Substitutions in a minibinder against BrxF

The target was the BREX-3 system P-loop-containing protein BrxF from Cyanophyceae, possibly a single domain of it.

Target sequence: MNDHLERIVQAVQQINQAPELHRHRLILVVVAAMQTLSFQEIADQLGFHYINVNFELSQRLLEVSKQQQPIKAFRLLNDEIIGQPVQQGLVLDHFEILFDPGLRLDPMRYLLDVSRYYTVVARWNGSYDKGYLVYAEPGHPEYVQYQPKDGVIISVESNP

Starting binder sequence: MEEFEKEFEENKKYLKDNQPYDHDDAKRFLERIIKTVEKLKDKVSEEKYEKALEKIYDFYNKVEKYPEGSLVKKTLELLKDVKEILEENS

Here is the predicted structure of the unmutated complex.
């Protein structure tokens, strides 16, 4: 845990030392199964705004009809959940809800757009293999395959 | 009434801290909601108790059809629905 935390903090520091070199200040942390890395601790050490996206968005969508959810989801995320924090960065934990096709969001576009304004550390619970970020399985409605061009990928292996 | 609120807030906190990543995780959470309904059985009519359990079992039968990325949303919706059955519109 501490070794991985240090790697992530160092990556953030490197990006922030040369922000003109990083159009998107995005750090994607690929977390292996059974890994116990705390994204709350990462946010605390960085002084970043921590967000459990799955929970915060789901909770707010309870008050929104299913017909209105794809219309309001983006605004709820931007205006109420992220808002305008005074912190210089964000830790986005558990954001798999953004892949729900019923919300009609583009998760990778969203992460890239936000990372232009904030330094973003995001937990990736899918895979990263041969240069591709993958979430879900081919043929599933949530399936996404993305070849990253910007940002930093950090793979966190299972603890021994 | 305050007991109901405490029980459902505990389940909501558990869900926040132990989010389901797959359908088996969601089923494990359903077992927790069932225990909550059983704990409150003596404080609600039998009709409300049975209606709440039917809601949970209907979810159980459908859970494999939900996208894994929506499981937190779906389980929160279920938790809210069960709470409303037990508390409202008697």
């Amino acid at each position: 845990m501490n070794d991985h935390l240090e790697r992530i903090v160092q990556a953030v520091q490197q990006i922030n030392q040369a922000p003109e070199l990083h159009r998107h200040r995005l750090i994607l942390v690929v977390v292996a199964a059974m890994q116990t890395l705390s994204f709350q601790e990462i946010a605390d050490q960085l002084g970043f705004h921590y967000i459990n996206v799955n929970f915060e968005l789901s909770q707010r969508l309870l008050e929104v009809s299913k017909q209105q959810q794809p219309i309001k989801a983006f605004r709820l995320l931007n205006d109420e959940i992220i808002g305008q924090p005074v912190q210089q960065g964000l830790v986005l934990d558990h954001f798999e809800i953004l892949f729900d096709p019923g919300l009609r969001l583009d998760p990778m576009r969203y992460l890239l757009d936000v990372s232009r304004y904030y330094t973003v550390v995001a937990r990736w619970n899918g895979s990263y293999d041969k240069g591709y970020l993958v979430y879900a399985e081919p043929g599933h409605p949530e399936y996404v395959q993305y070849q990253p061009k910007d940002g930093v990928i950090i793979s966190v292996e299972s603890n021994p | 009434m305050e007991e109901f609120e405490k029980e459902f807030e505990e389940n909501k906190k558990y869900l926040k801290d132990n989010q389901p990543y797959d359908h088996d995780d969601a089923k494990r959470f359903l077992e927790r909601i069932i225990k909550t309904v059983e704990k409150l059985k003596d404080k609600v009519s039998e009709e409300k108790y049975e209606k709440a359990l039917e809601k949970i079992y209907d979810f159980y039968n459908k859970v494999e059809k939900y996208p894994e990325g929506s499981l937190v949303k779906k389980t929160l919706e279920l938790l809210k629905d069960v709470k409303e059955i037990l508390e409202e519109n008697s």

All structures and binding effects described here were computed, and none was measured in a laboratory.

The first design combined K12→R, in the binder's helix 1, with P67→Y, in a loop. K12 had rested on the target's F55, and P67 on its E142. In predicted binding, the pair was on par with the starting design, which remained the current lead. R12 hydrogen-bonded to target Q59 instead, and Y67 spread across target P101, P141 and E142, with no net benefit.

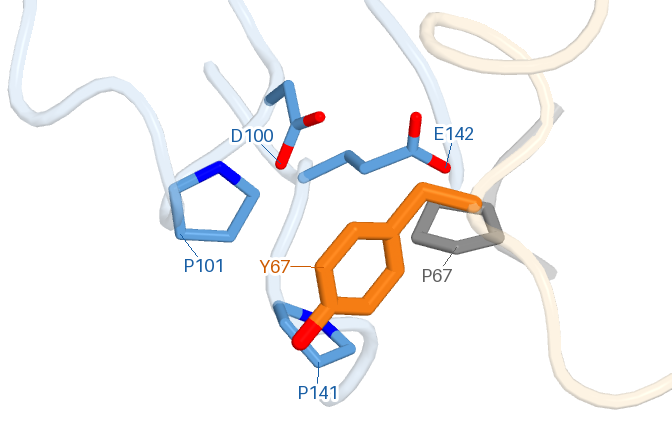
P67→Y beside target P101, P141 and E142, with the old side chain gray, the new one orange and target residues blue. Throughout, dashed lines are the polar contacts of just the one model drawn; a bond that most other predictions lack is treated as absent in the text.

Consider next K16→S in helix 1 and Q19→V in the following loop. Both old residues had hydrogen-bonded to target N52, K16 through its backbone, while lying against target F55 and H94, respectively. The pair worsened predicted binding. The packing survived, but both bonds to N52 disappeared and the binder shifted. Valine has no polar group to replace the glutamine amide, which may have contributed.

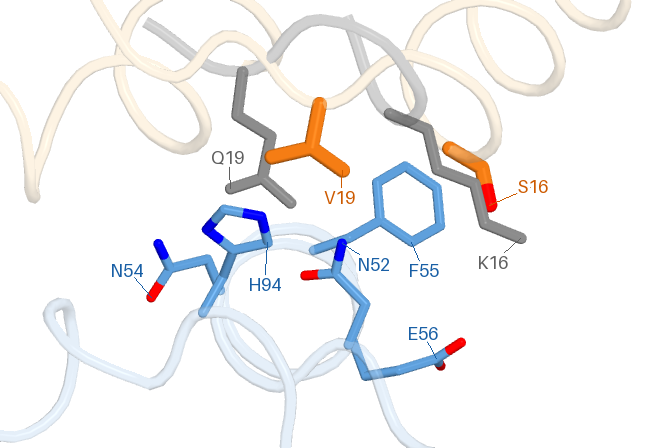
K16→S and Q19→V near target N52, F55 and H94.

K12→N and K16→A shortened the two lysines lying against target F55. For this design, computed binding was lower. N12 only grazed the ring, and A16 still touched it but lost the backbone bond to target N52. Long lysine stems can cover an aromatic ring, and shortening both probably left it more exposed.

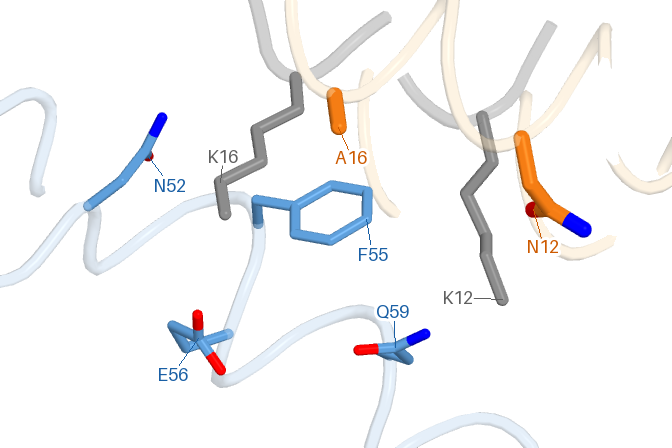
K12→N and K16→A around target N52, F55 and Q59.

Q19→T and S70→R in the loops came with V72→N and K73→S in helix 4. Q19 had engaged target N52 and H94, S70 had brushed target D100 and E142, and V72 had sat on target N54. K73 had reached target S58, Q69 and I97 and formed a salt bridge with D100. The predicted effect was strongly unfavorable. No reliable bound arrangement emerged, so the loss could not be traced to any one substitution.

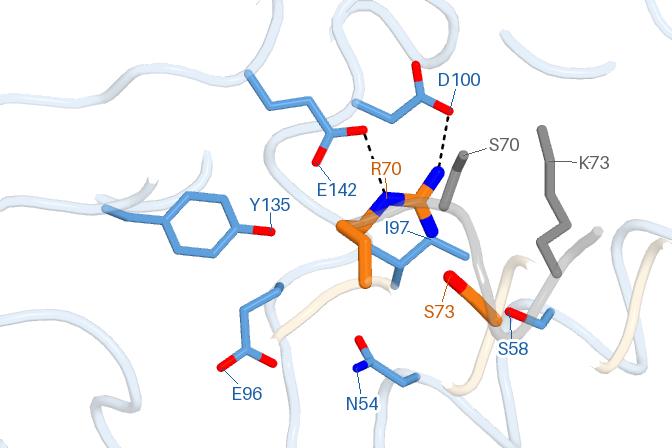
K73→S and S70→R with target S58, I97, D100 and E142.

Another design joined K16→V, Q19→S, E68→R and K73→I. K16 and Q19 had bonded to target N52, loop residue E68 had skimmed target Y135 and E142, and K73 had paired with target D100. Together, the substitutions were predicted to make the binder inferior to the current lead. V16 and R68 behaved much like their predecessors, and I73 gave up its polar side-chain contacts to lie against target S58, L61 and L62. S19 lost N52, while binder Y21 lost target H94, so weaker anchoring of that loop may have mattered.

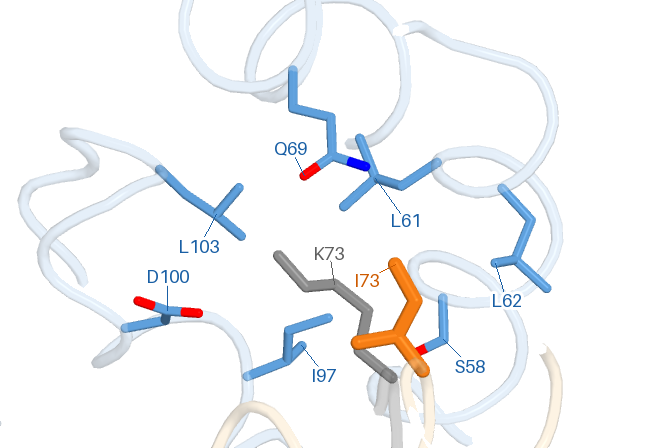
K73→I among target S58, L61, L62 and D100.

Take next K16→I with K74→M, E77→F and K80→E in helix 4. K16 had contacted target N52 and F55, and K74 had sat near the like-charged target K66. E77 and K80 had both leaned on target L62, with K80 also bonding to its backbone and pairing with target E63. Modelled binding worsened sharply, and the binder could not be placed with confidence. Putting an acid opposite E63 was one plausible cause among several.

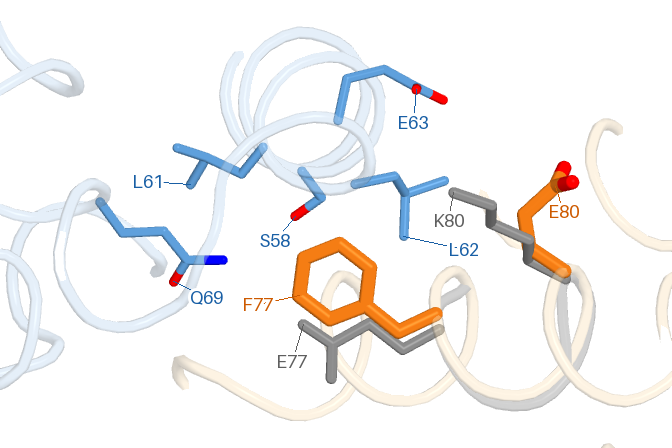
E77→F and K80→E laid onto the earlier design's pose, near target L62 and E63.

E77→P and K80→R changed just the two of those residues that leaned on target L62. Here, predicted binding fell. P77 still touched L62, and R80 kept the bond to its backbone but lost both the packing and the salt bridge to target E63. Proline lacks the backbone hydrogen a helix needs, so it may also have strained helix 4.

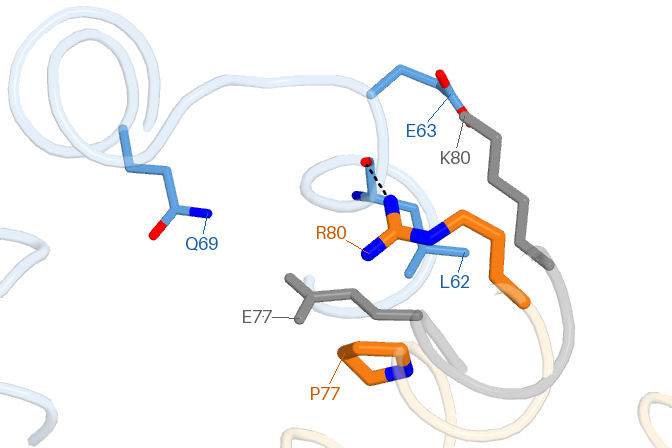
E77→P and K80→R beside target L62 and E63.

Y21→W and S70→A altered two loop residues. Y21 had packed against and hydrogen-bonded to target H94, whereas S70 had only brushed target D100 and E142. The computed effect was about neutral, and the current lead stood. W21 made no lasting contact and A70 remained marginal. Binder P20 moved against H94, perhaps compensating for the tyrosine.

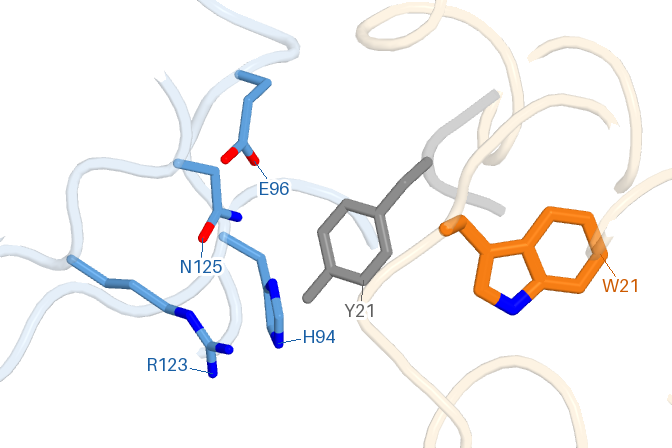
Y21→W near target H94, E96 and N125.

Y21→R and P67→K put positive charges where the binder had touched target H94 and E142, respectively. The pair left the binder roughly level with the current lead in predicted binding and was not kept. K67 lay along target A136, H140 and E142 and formed a salt bridge with E137, but R21 approached the like-charged target R123. A gain and a penalty may have cancelled.

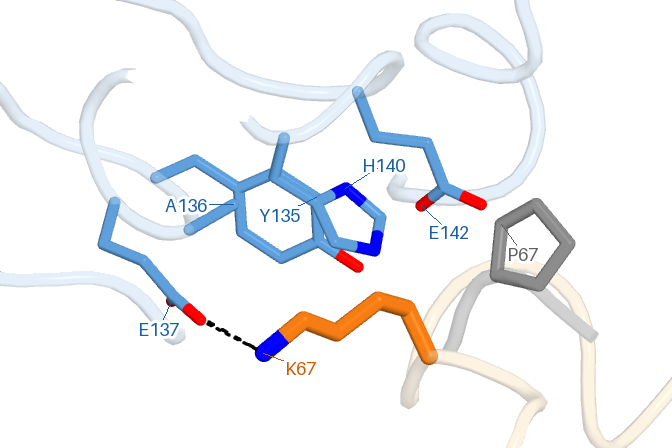
P67→K with target A136, E137, H140 and E142.

Then came V72→L and L76→P in helix 4, where V72 had rested on target N54 and L76 had nestled among target F55, S58 and L62. These greatly worsened predicted binding, leaving no dependable model of the complex. Proline was the likelier culprit, since it would both remove a central hydrophobic side chain and disturb the helix, but it was not tested alone.

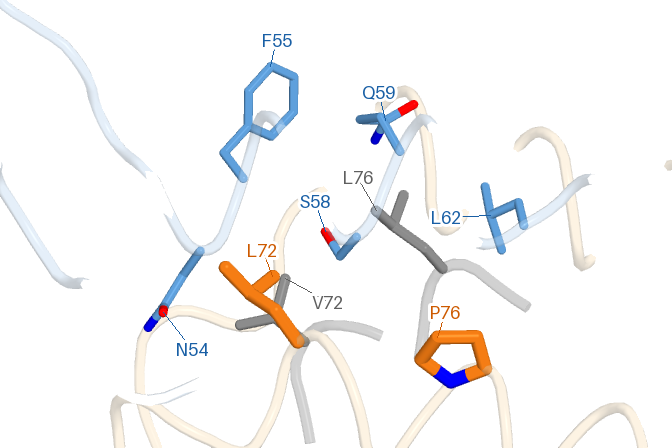
V72→L and L76→P with target N54, F55, S58 and L62.

Y21→P and V72→Q replaced residues that had touched target H94 and N54, respectively. For this pair, modelled binding was lower. P21 had no stable partner, while Q72 kept N54 and added packing and a hydrogen bond to the backbone of target F55. However, binder K73 lost its bond to target S58, and K80 lost its polar links to target L62 and E63. The longer glutamine may have unseated helix 4.

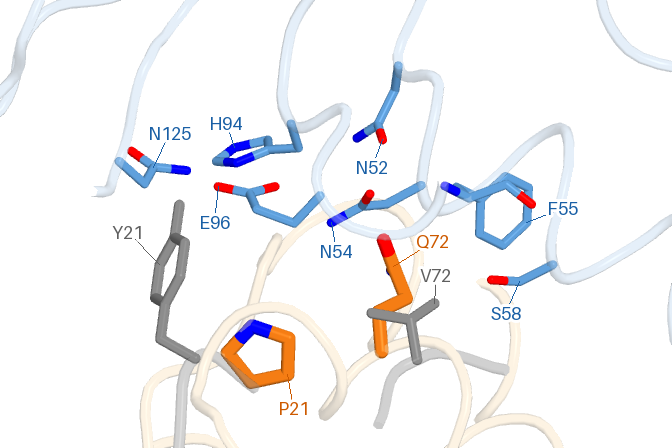
V72→Q and Y21→P near target N54, F55, S58 and H94.

K16→R and Y21→E changed the lysine at target N52 and F55 and the tyrosine at target H94. The predicted effect was favorable, and this design became the current lead. R16 lay on F55 without the backbone bond to N52, and E21 made no persistent contact. Arginine's flat, charged tip can suit an aromatic ring, but the contacts did not explain the gain.

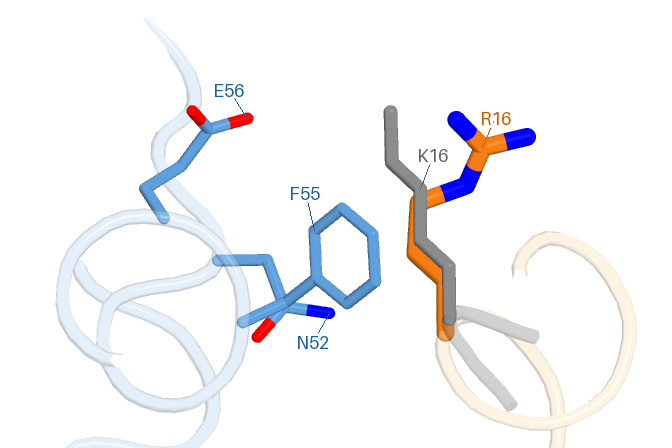
K16→R beside target N52, F55 and E56.

On that background came E68→Y and L76→Y. E68 had skimmed target Y135 and E142, and L76 had fitted among target F55, S58, Q59 and L62. The resulting binder was predicted to be inferior to the current lead. Y68 gained contacts with target A136, H140 and E142, but Y76 lost L62, and binder K73 came away from target S58 and L61. The ring was probably too bulky for the space leucine had filled.

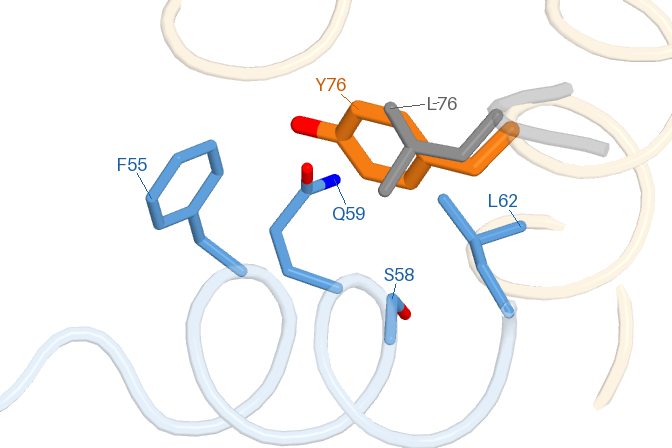
L76→Y among target F55, S58, Q59 and L62.

Consider R16→A, E21→L, K74→H and E77→G. R16 had covered target F55, E21 had been free, K74 had neighbored target K66, and E77 had touched target L62 while forming a salt bridge with K66. The set weakened computed binding. A16 touched F55 and bonded to target N52 through its backbone, while L21 and H74 offered little. G77 lost the salt bridge and nearly all contact with L62, from which binder K80 also withdrew. Glycine may have loosened the helix as well.

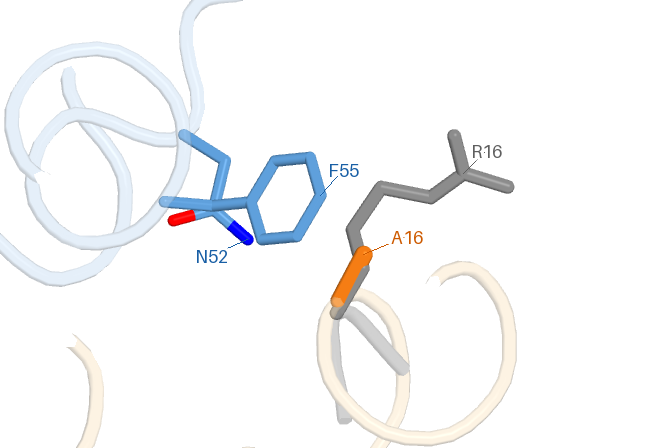
R16→A next to target N52 and F55.

G69→S and K73→L lay in the loop before helix 4 and in the helix itself. In the current lead, G69 had made a backbone bond to target Y135. K73 had contacted target S58, L61, Q69 and I97, but sat close to the positive target K66. For this pair, predicted binding was higher, and it became the current lead. S69 tucked against target E96, F99, D100 and Y135, hydrogen-bonding to E142 and the backbone of D100. L73 kept the backbone bond to S58 and packed against S58, L61 and L62. A small hydroxyl probably suited the acidic pocket, while leucine met the target's leucines without a repelling charge. Isoleucine had made similar contacts in a weaker design, so the credit could not be assigned to position 73 alone.

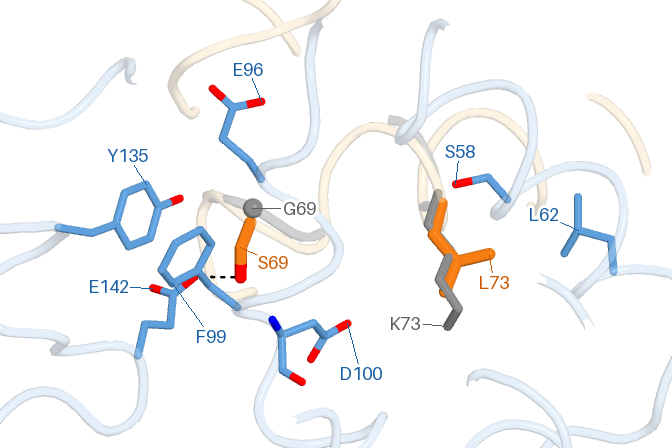
G69→S and K73→L with target S58, L62, E96, D100 and E142.

Q19→N and E21→Y were combined with K51→R in helix 3 and T75→I in helix 4. Only Q19 had consistently touched the target, at N52, N54 and H94. The modelled effect was favorable, and all four were carried into the current lead. N19 kept N54 and H94, and the restored Y21 hydrogen-bonded to H94 and lay on target E96 and N125, although binder S69 and K80 each lost a bond to the target's backbone. R51 and I75 stayed out of contact. Better seating of the loop or an indirect effect on the fold could have accounted for the gain.

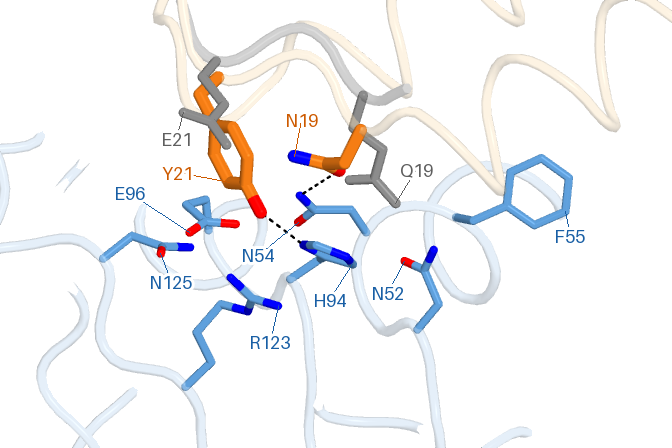
Q19→N and E21→Y near target N54, H94, E96 and N125.

S69→Y, S70→K, V72→T and L73→N reworked the approach to helix 4. S69 had bonded to target I97 and E142, S70 had grazed target D100, V72 had sat on target N54, and L73 on target S58 and L61. In predicted binding, the design was comparable to the current lead and did not replace it. Y69 packed against the acidic patch without the serine's hydrogen bonds, and N73 lost the leucine's packing. K70 formed a salt bridge with D100, T72 added target F55, and binder K80 paired with target E63, possibly offsetting those losses.

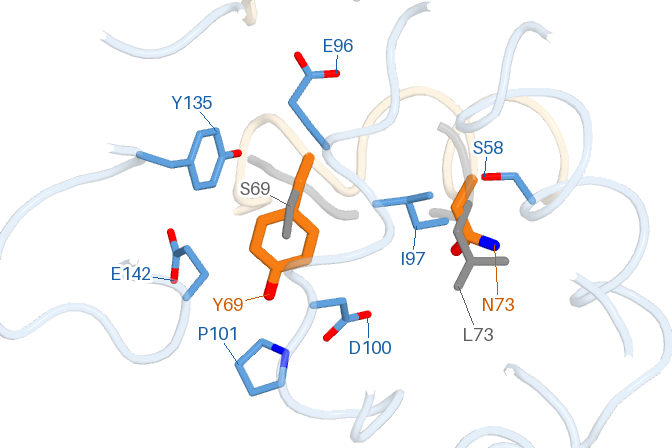
S69→Y and L73→N with target S58, E96, D100 and E142.

Take K12→R, where the lysine had rested on target F55, together with N89→G, in a terminal loop with no lasting target contact. These left expected binding essentially unchanged and were not retained. R12 lay on the same ring and G89 stayed clear of the target, suggesting that either long basic side chain served at position 12.

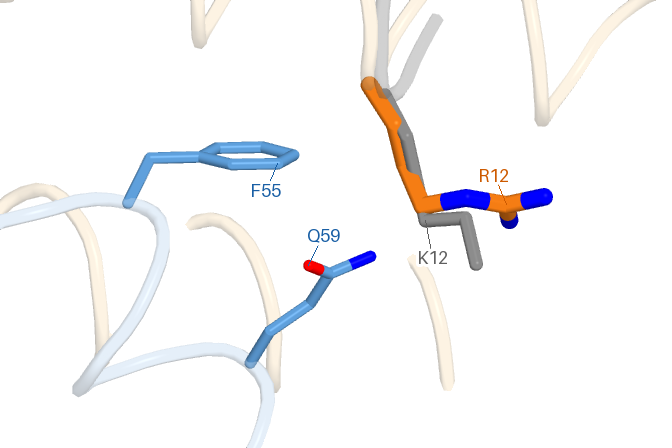
K12→R beside target F55 and Q59.

The best design overall carried K16→R, Q19→N, K51→R, G69→S, K73→L and T75→I, with tyrosine restored at position 21. It was predicted to bind far better than the starting design, with a confidently modelled interface.

Final binder sequence: MEEFEKEFEENKKYLRDNNPYDHDDAKRFLERIIKTVEKLKDKVSEEKYERALEKIYDFYNKVEKYPESSLVLKILELLKDVKEILEENS

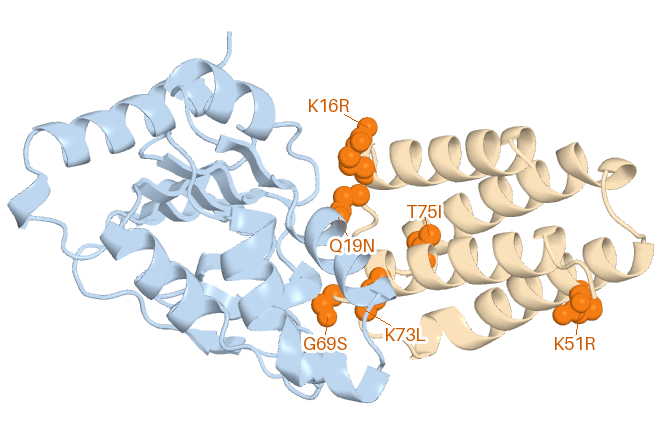
The whole final complex, with the target pale blue, the binder pale orange and side chains that differ from the start as orange spheres.

Because every design changed several residues, the preferences at single positions remain inferences. The predictions favored a binder that covered the target helix carrying F55, S58, L61 and L62. That meant long basic side chains at binder positions 12 and 16, compact valine at 72, leucines at 73 and 76, and glutamate at 77 to pair with target K66. In the loops, they favored an amide at binder position 19 for target N54 and H94, and a small hydrogen-bonding serine at 69 for the pocket around target E96, D100 and E142, though tyrosine was tolerated there alongside other changes. Binder positions 21 and 67 were more permissive. The predictions argued against proline or glycine within helix 4, a bulky ring at 76, short side chains at 16 and, more tentatively, an acid at 80 facing target E63.